Q: The target is the sarcosine oxidase gamma subunit from Pseudomonadota.

Target sequence: MLSSTNNTLEFNPVMQSPLHPFGLAAKQEKINDSKGAWVNEIPLLGYISLRGNSQNETFVNAVKSALNVALPTKPCSMIYTTWGSILWLSPDEWLIICKRDQRASLQQSLETGLTGIHSQVVDNSGGYTTVQLKGKNASDVLHHCTVYDLNMLQAGKVVGTTFGKLSLYLHQQDDGYSLVFRRSFADYIWRYLERSALPYGFGIAQLNDGQ

Starting minibinder sequence: HRHFSERDDRRDFREFKRRLPRDPELYSVFHGFYRRIVRGGDDDDFLVEDLSEDEIFEGFREYYRWYYDNFER

Computed backbone of the complex, before any changes:
Amino acid sequence: MLSSTNNTLEFNPVMQSPLHPFGLAAKQEKINDSKGAWVNEIPLLGYISLRGNSQNETFVNAVKSALNVALPTKPCSMIYTTWGSILWLSPDEWLIICKRDQRASLQQSLETGLTGIHSQVVDNSGGYTTVQLKGKNASDVLHHCTVYDLNMLQAGKVVGTTFGKLSLYLHQQDDGYSLVFRRSFADYIWRYLERSALPYGFGIAQLNDGQ
Amino acid sequence: HRHFSERDDRRDFREFKRRLPRDPELYSVFHGFYRRIVRGGDDDDFLVEDLSEDEIFEGFREYYRWYYDNFER
Repeated sequence: MLSSTNNTLEFNPVMQSPLHPFGLAAKQEKINDSKGAWVNEIPLLGYISLRGNSQNETFVNAVKSALNVALPTKPCSMIYTTWGSILWLSPDEWLIICKRDQRASLQQSLETGLTGIHSQVVDNSGGYTTVQLKGKNASDVLHHCTVYDLNMLQAGKVVGTTFGKLSLYLHQQDDGYSLVFRRSFADYIWRYLERSALPYGFGIAQLNDGQ
Repeated sequence: HRHFSERDDRRDFREFKRRLPRDPELYSVFHGFYRRIVRGGDDDDFLVEDLSEDEIFEGFREYYRWYYDNFER
């Protein structure tokens, strides 16, 4: 029900995305033909880590009831939902990505639905970020950064792959690519993207309203 | 219960090693499996290339056992 503790410190640290230090908002511009690669962070999404046994029907059915969508259990699969997406990360782990204002209700639905079921639900929204890469040379840039054969990437697929000396999760989204990665990787990933995009022109894409 | 001999595992492992760098989806599945099931942790800042051959072999054996136990049709 309601939490009985109201003495929790109401320190609300400045909610800064992992790439906030790069000042992206001041650099963003409308996508145009002068540059071949267009990048921006999608700041402050909700990220919920879900762990459980995909072969346990009780677990799978409880998640389906809590989220109104079936959990993607095929390796390297993902689904889009009305509130975001669900990425298969490993045999017993998924990442649920949502708009920030929906993370509390999704977390609560999962916790309630999974009561008594061996599982873990963690709001890990501070631990990840997402970068979108678009533009006529987006695939050319990725060819310099990752070993994954981009021709194999299609809707409903997400892959954990190398990106320089680190790893990230890569999937197709809209007319480009989404790169989902740990907060601690953000400085390296961004600098590597920027360096790899220089031959094509590196632009900071204006974010759409409601992203 | 599936019977696995050490010689059969070594033959299948050589084929697995050959596929791994050429099959990015196999790479992704093995990396995720190794991180979560073999290591049991949240550390995902390693590459499969950082693993010793013995680590990859033991991960391969555990992966194929897990796969047949969970996805056999």

A: All the structures and effects on binding discussed here are computed predictions, not laboratory measurements.

Q: What happens with phenylalanine in place of Arg36, in the binder's second helix?

A: The edit is predicted to be very harmful. Arg36 lies against the target's Arg51 and Ser90 and forms salt bridges with Asp92 and Glu93. Phenylalanine cannot pair with those acids, which may be why this variant has no reliable placement on the target. The starting design remains the template, the best design so far and the one each edit builds on.

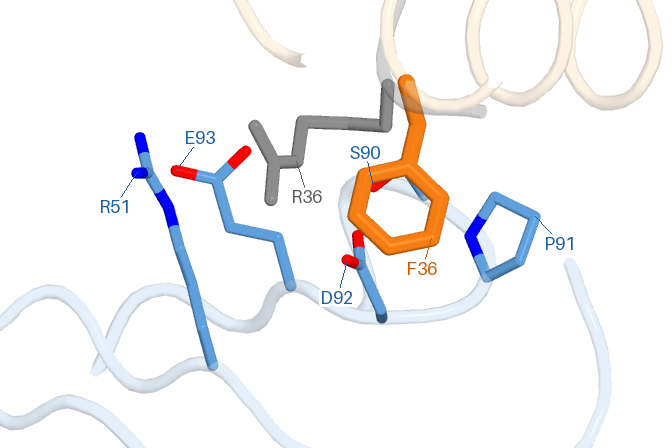
Phenylalanine in place of Arg36, overlaid on the template's pose near Arg51, Asp92 and Glu93, with the old side chain gray, the new one orange and target residues blue. The close-ups each come from a single predicted structure, whose polar contacts are dashed; the text goes by what most predictions agree on, which may be fewer bonds.

Q: And methionine in place of Phe33, in the same helix?

A: That is predicted to be harmless, but no gain, so it is not kept. Methionine rests on the target's Pro91 as phenylalanine does, suggesting that this contact needs no aromatic ring. Elsewhere, the binder's Leu47 trades the target's Thr162 for Lys165 and Leu166, and the binder's Trp66 picks up Pro75.

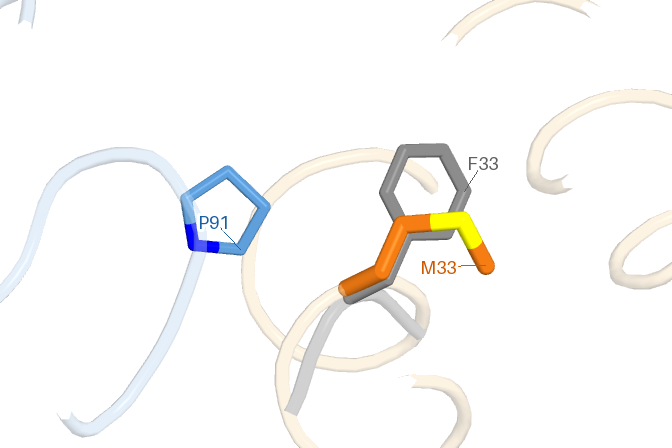
Methionine in place of Phe33, beside the target's Pro91.

Q: What about asparagine in place of Leu47, in the loop after that helix?

A: It is predicted to be harmful. Leucine sits against the target's Thr162, whereas with asparagine the binder's position becomes uncertain. A polar amide may be a poor substitute for that nonpolar contact.

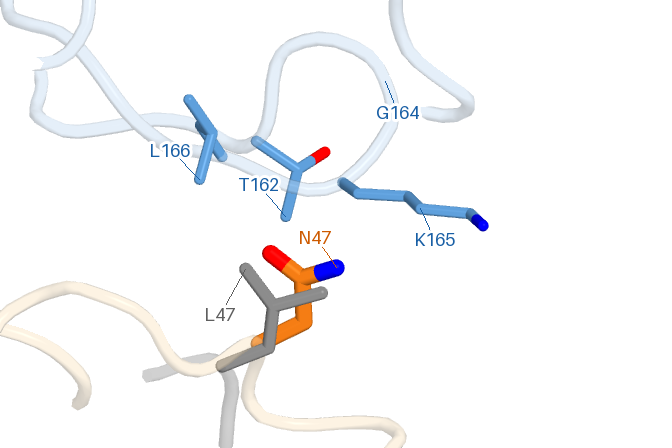
Asparagine in place of Leu47, near the target's Thr162, Lys165 and Leu166.

Q: How does glycine in place of Asp45 fare, also in that loop?

A: This variant is predicted to be harmful too. Asp45 leans on the target's Phe185. Glycine removes the side chain and lets the backbone move more freely, and either could explain why no dependable complex emerges.

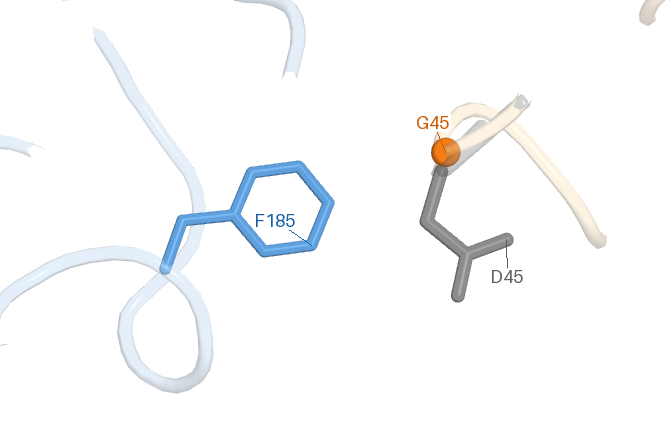
Glycine in place of Asp45, beside the target's Phe185.

Q: What does serine in place of Arg36 do?

A: Serine is predicted to be harmful, though less so than phenylalanine. It is polar but short and uncharged, so it cannot reproduce arginine's salt bridges to the target's Asp92 and Glu93, and the docking is left unclear. Polarity alone seems insufficient here.

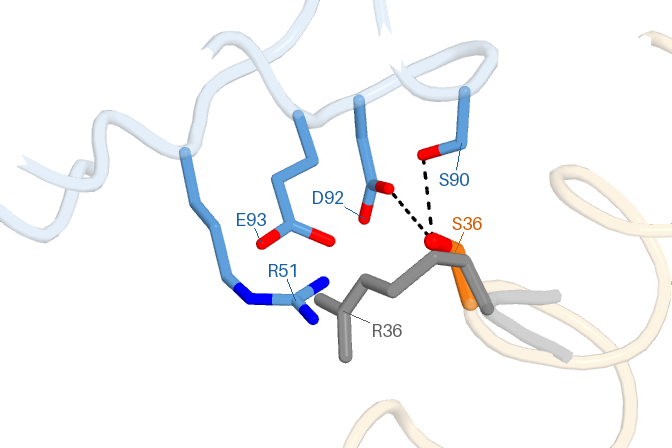
Serine in place of Arg36, near the target's Arg51, Ser90, Asp92 and Glu93.

Q: And methionine in place of Gly32, in the second helix?

A: A harmful effect is predicted. Gly32 only grazes the target's Leu89, Ser90 and Pro91, and the variant has no well-defined binding mode. The helix probably passes too close to the target here to accommodate a long side chain.

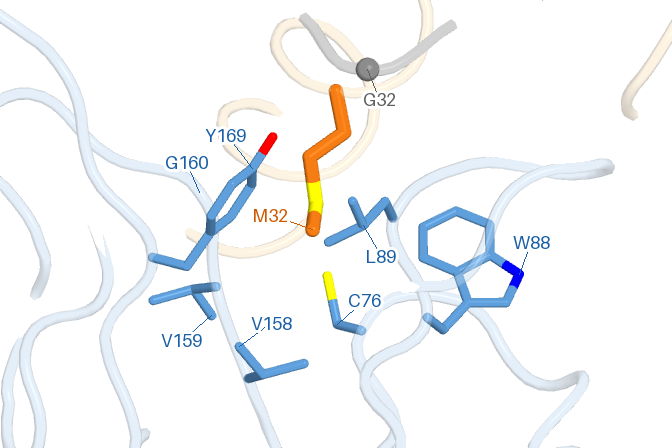
Methionine in place of Gly32, with target residues including Trp88, Leu89 and Tyr169.

Q: One helical turn earlier, what about methionine in place of Val29?

A: This one is predicted to be severely harmful. Valine makes only light contact with the target's Pro75, Cys76 and Trp88. Methionine's contacts cannot be assigned with confidence, but its extra length may crowd that patch.

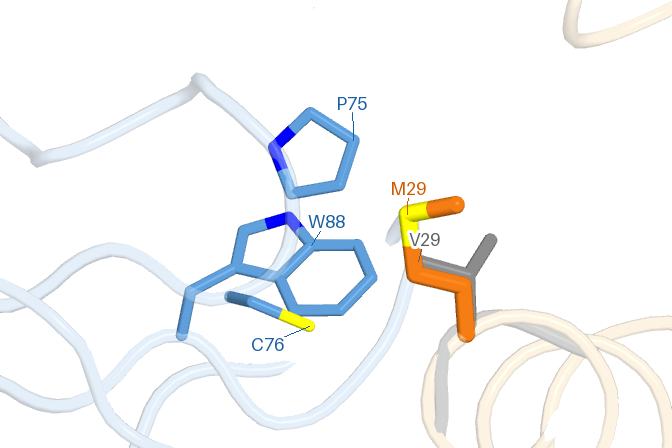
Methionine in place of Val29, near the target's Pro75, Cys76 and Trp88.

Q: How does tyrosine in place of Arg36 compare with the template?

A: It is predicted to be very harmful. Arginine's pairing with the target's Asp92 and Glu93 gives way to an uncertain arrangement. Adding a hydroxyl to the aromatic ring apparently does not make up for the missing positive charge.

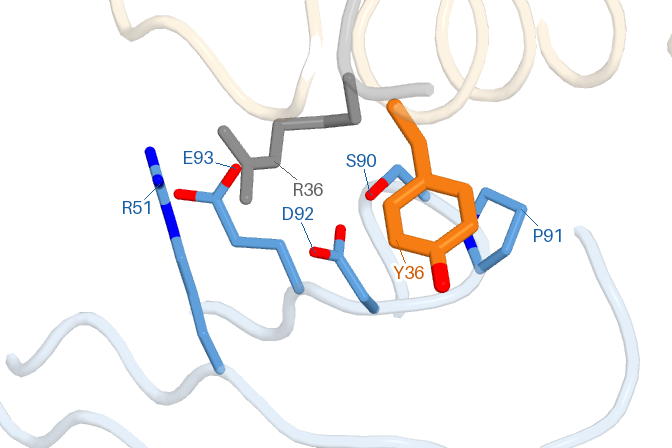
Tyrosine in place of Arg36, with the target's Arg51 and Ser90 through Glu93.

Q: What comes of valine in place of Ser28, in the second helix?

A: The edit is predicted to be highly harmful. Ser28 nestles against the target's Val159 and Gly160 and hydrogen-bonds to the Gly160 backbone. Valine is bulkier, lacks a hydroxyl and favors helices poorly, any of which might contribute to the lack of a convincing fit.

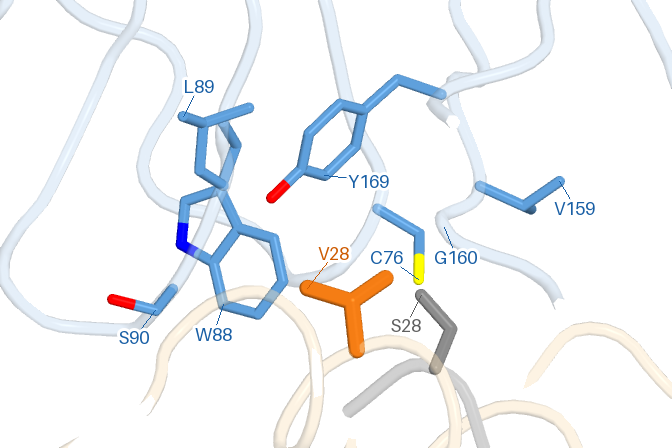
Valine in place of Ser28, with target residues including Trp88, Val159 and Gly160.

Q: And leucine in place of Arg36?

A: Leucine is predicted to be very harmful. It suits a helix but offers no charge to the target's Asp92 and Glu93, and the binder cannot be placed reliably. Since leucine and the aromatics all fare worse than serine, hydrophobic bulk at this charged patch may add to the cost of losing arginine.

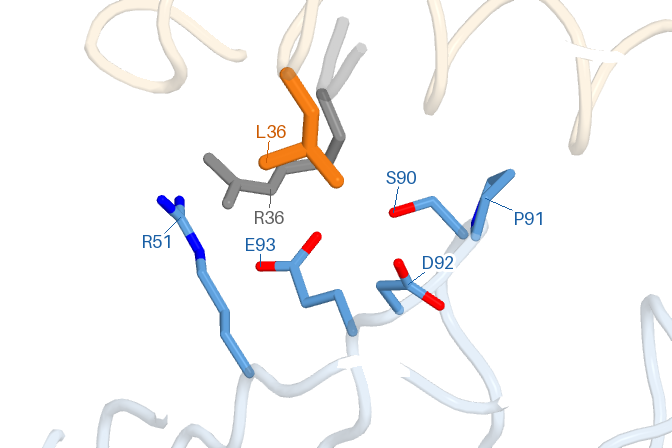
Leucine in place of Arg36, near the target's Arg51, Asp92 and Glu93.

Q: Back in the loop, what about tyrosine in place of Asp44?

A: That is predicted to be harmful. Asp44 forms a salt bridge with the target's Arg182, while its backbone hydrogen-bonds to Ser167. The variant's geometry is in doubt, but losing the negative charge beside Arg182 is a likely cause.

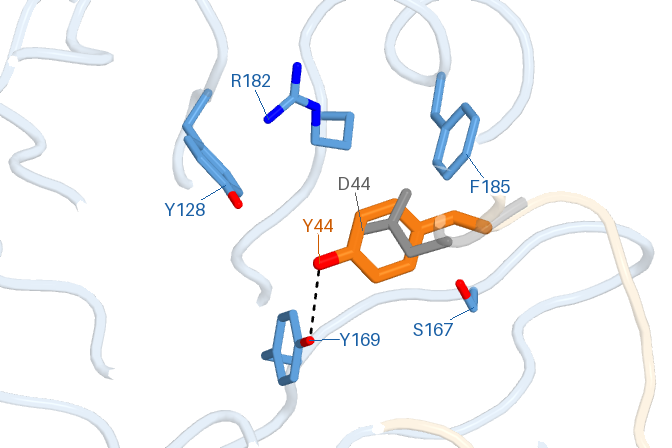
Tyrosine in place of Asp44, with target residues including Ser167, Arg182 and Phe185.

Q: What does tryptophan in place of Asp42 do, in the same loop?

A: A strongly harmful effect is predicted. Asp42 pairs with the target's Arg51 and makes a backbone hydrogen bond to Arg182. With tryptophan there is no trustworthy complex, plausibly because a large neutral ring removes the salt bridge and is hard to accommodate.

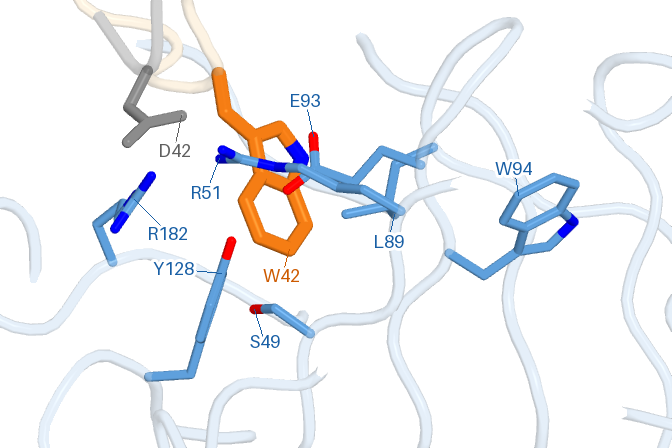
Tryptophan in place of Asp42, overlaid on the template's pose, with target residues including Arg51, Tyr128 and Arg182.

Q: And aspartate in place of Leu47?

A: It is predicted to be very harmful, more so than asparagine. Leucine's contact with the target's Thr162 again gives way to an unresolved placement. Besides losing nonpolar surface, the edit adds negative charge to an already acidic loop, which may disturb its shape. The template is still the starting design.

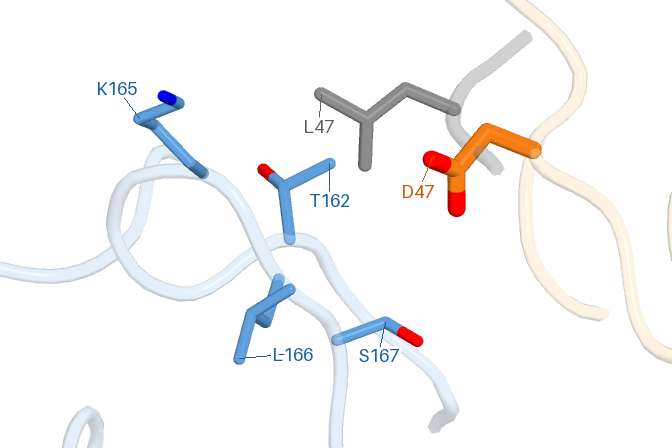
Aspartate in place of Leu47, near the target's Thr162, Lys165, Leu166 and Ser167.

Q: What about lysine in place of Tyr64, in the third helix?

A: This edit is predicted to be very helpful, and the variant becomes the template. Neither tyrosine nor lysine keeps a consistent contact with the target. Elsewhere, the binder's Pro24, Tyr27 and Leu47 gain contacts with the target's Met152, Thr161 and Lys165, respectively. The binder's Arg36 loses its salt bridge to Glu93, and its Asn70 no longer rests on Gln55. These shifts do not clearly explain so large a gain, which might come from an effect on the binder's own fold.

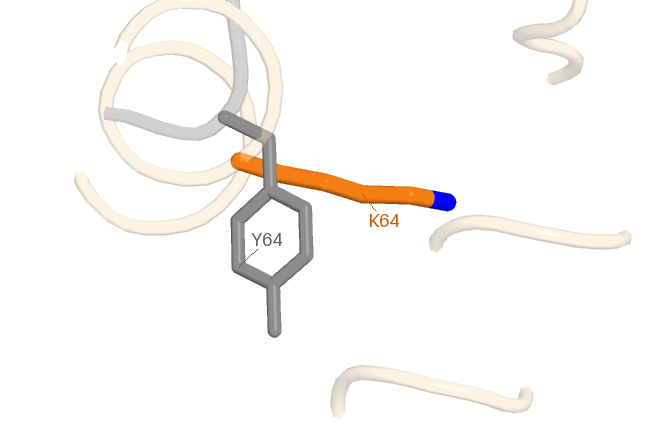
Lysine in place of Tyr64, with no target residue near enough to draw.

Q: How does arginine in place of His31 fare, in the second helix?

A: It is predicted to be helpful, and joins Lys64 in the template. Histidine has no lasting contact with the target, whereas arginine hydrogen-bonds to its Ser167, probably thanks to a longer reach. The binder's Asp23 and Val29 also settle against the target's Met152 and Pro75, respectively, and its Arg35 gains a hydrogen bond to Ser90. The binder's Leu47, meanwhile, loses touch with Lys165 and Leu166.

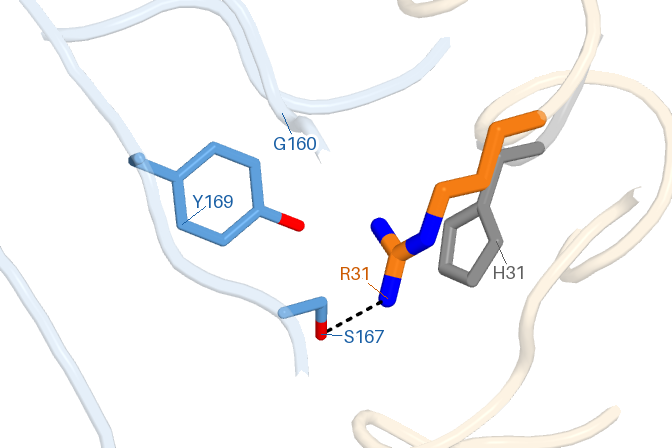
Arginine in place of His31, near the target's Gly160, Ser167 and Tyr169.

Q: And alanine in place of Val29?

A: Alanine is predicted to be harmless, with no real advantage, so the template keeps valine. In this template Val29 sits against the target's Pro75 and Trp88, while alanine only brushes them and Cys76. The binder's Gly32 gains a backbone hydrogen bond to the target's Ser90, perhaps offsetting the looser fit. Given methionine's result on the earlier template, this position seems to tolerate shrinking better than lengthening.

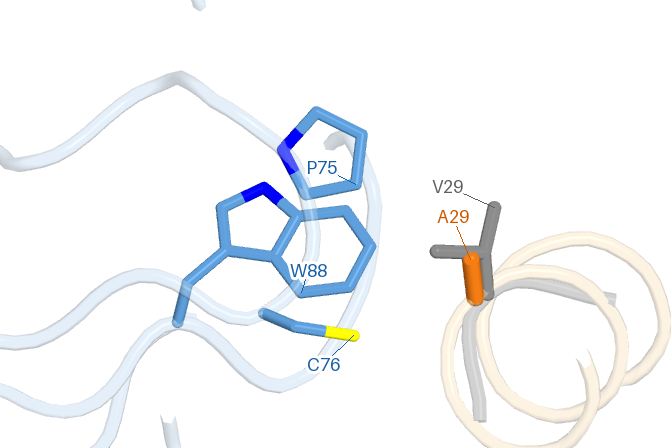
Alanine in place of Val29, near the target's Pro75, Cys76 and Trp88.

Q: Which design comes out best overall?

A: The one with lysine in place of Tyr64 and arginine in place of His31. It is predicted to be far better than the start, and its interface is modelled with confidence.

Its sequence is: HRHFSERDDRRDFREFKRRLPRDPELYSVFRGFYRRIVRGGDDDDFLVEDLSEDEIFEGFREYKRWYYDNFER

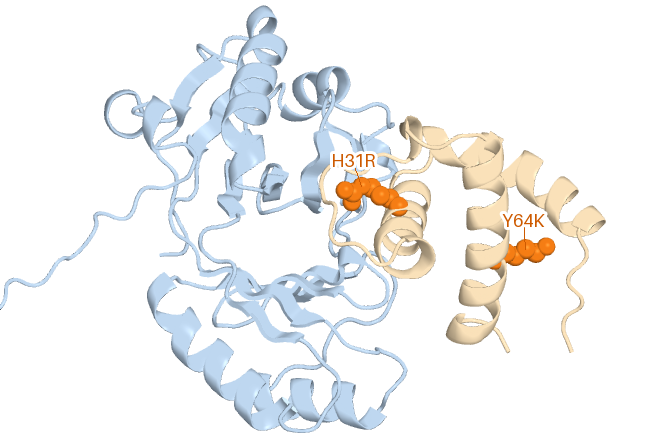
The whole final complex, with the target pale blue, the binder pale orange and the side chains that differ from the start as orange spheres.

Q: So what does this target want from a binder?

A: The predictions favor an interface carried by the binder's second helix and the following loop, with matched charges. The binder's Arg36 pairs with the target's Asp92, and its Asp42 and Asp44 with the target's Arg51 and Arg182. Its Glu25 and Arg35 also form salt bridges, to Lys157 and Glu93, though no variant tests them.

Along the binder's helix, the predictions favor compact residues: serine at 28 for the target's Gly160 backbone, valine or alanine at 29, and glycine at 32. Arginine at 31 reaches the target's Ser167, and either phenylalanine or methionine at 33 covers Pro91. In the loop, aspartate is preferred to glycine at 45, and leucine to asparagine or aspartate at 47, although Leu47 has no steady target contact in the final design. Away from the interface, lysine is strongly favored over tyrosine at 64.

The edits to avoid, as far as predicted binding goes, are neutral replacements at 36, 42 and 44, extra bulk at 28, 29 and 32, glycine at 45, and short polar side chains at 47.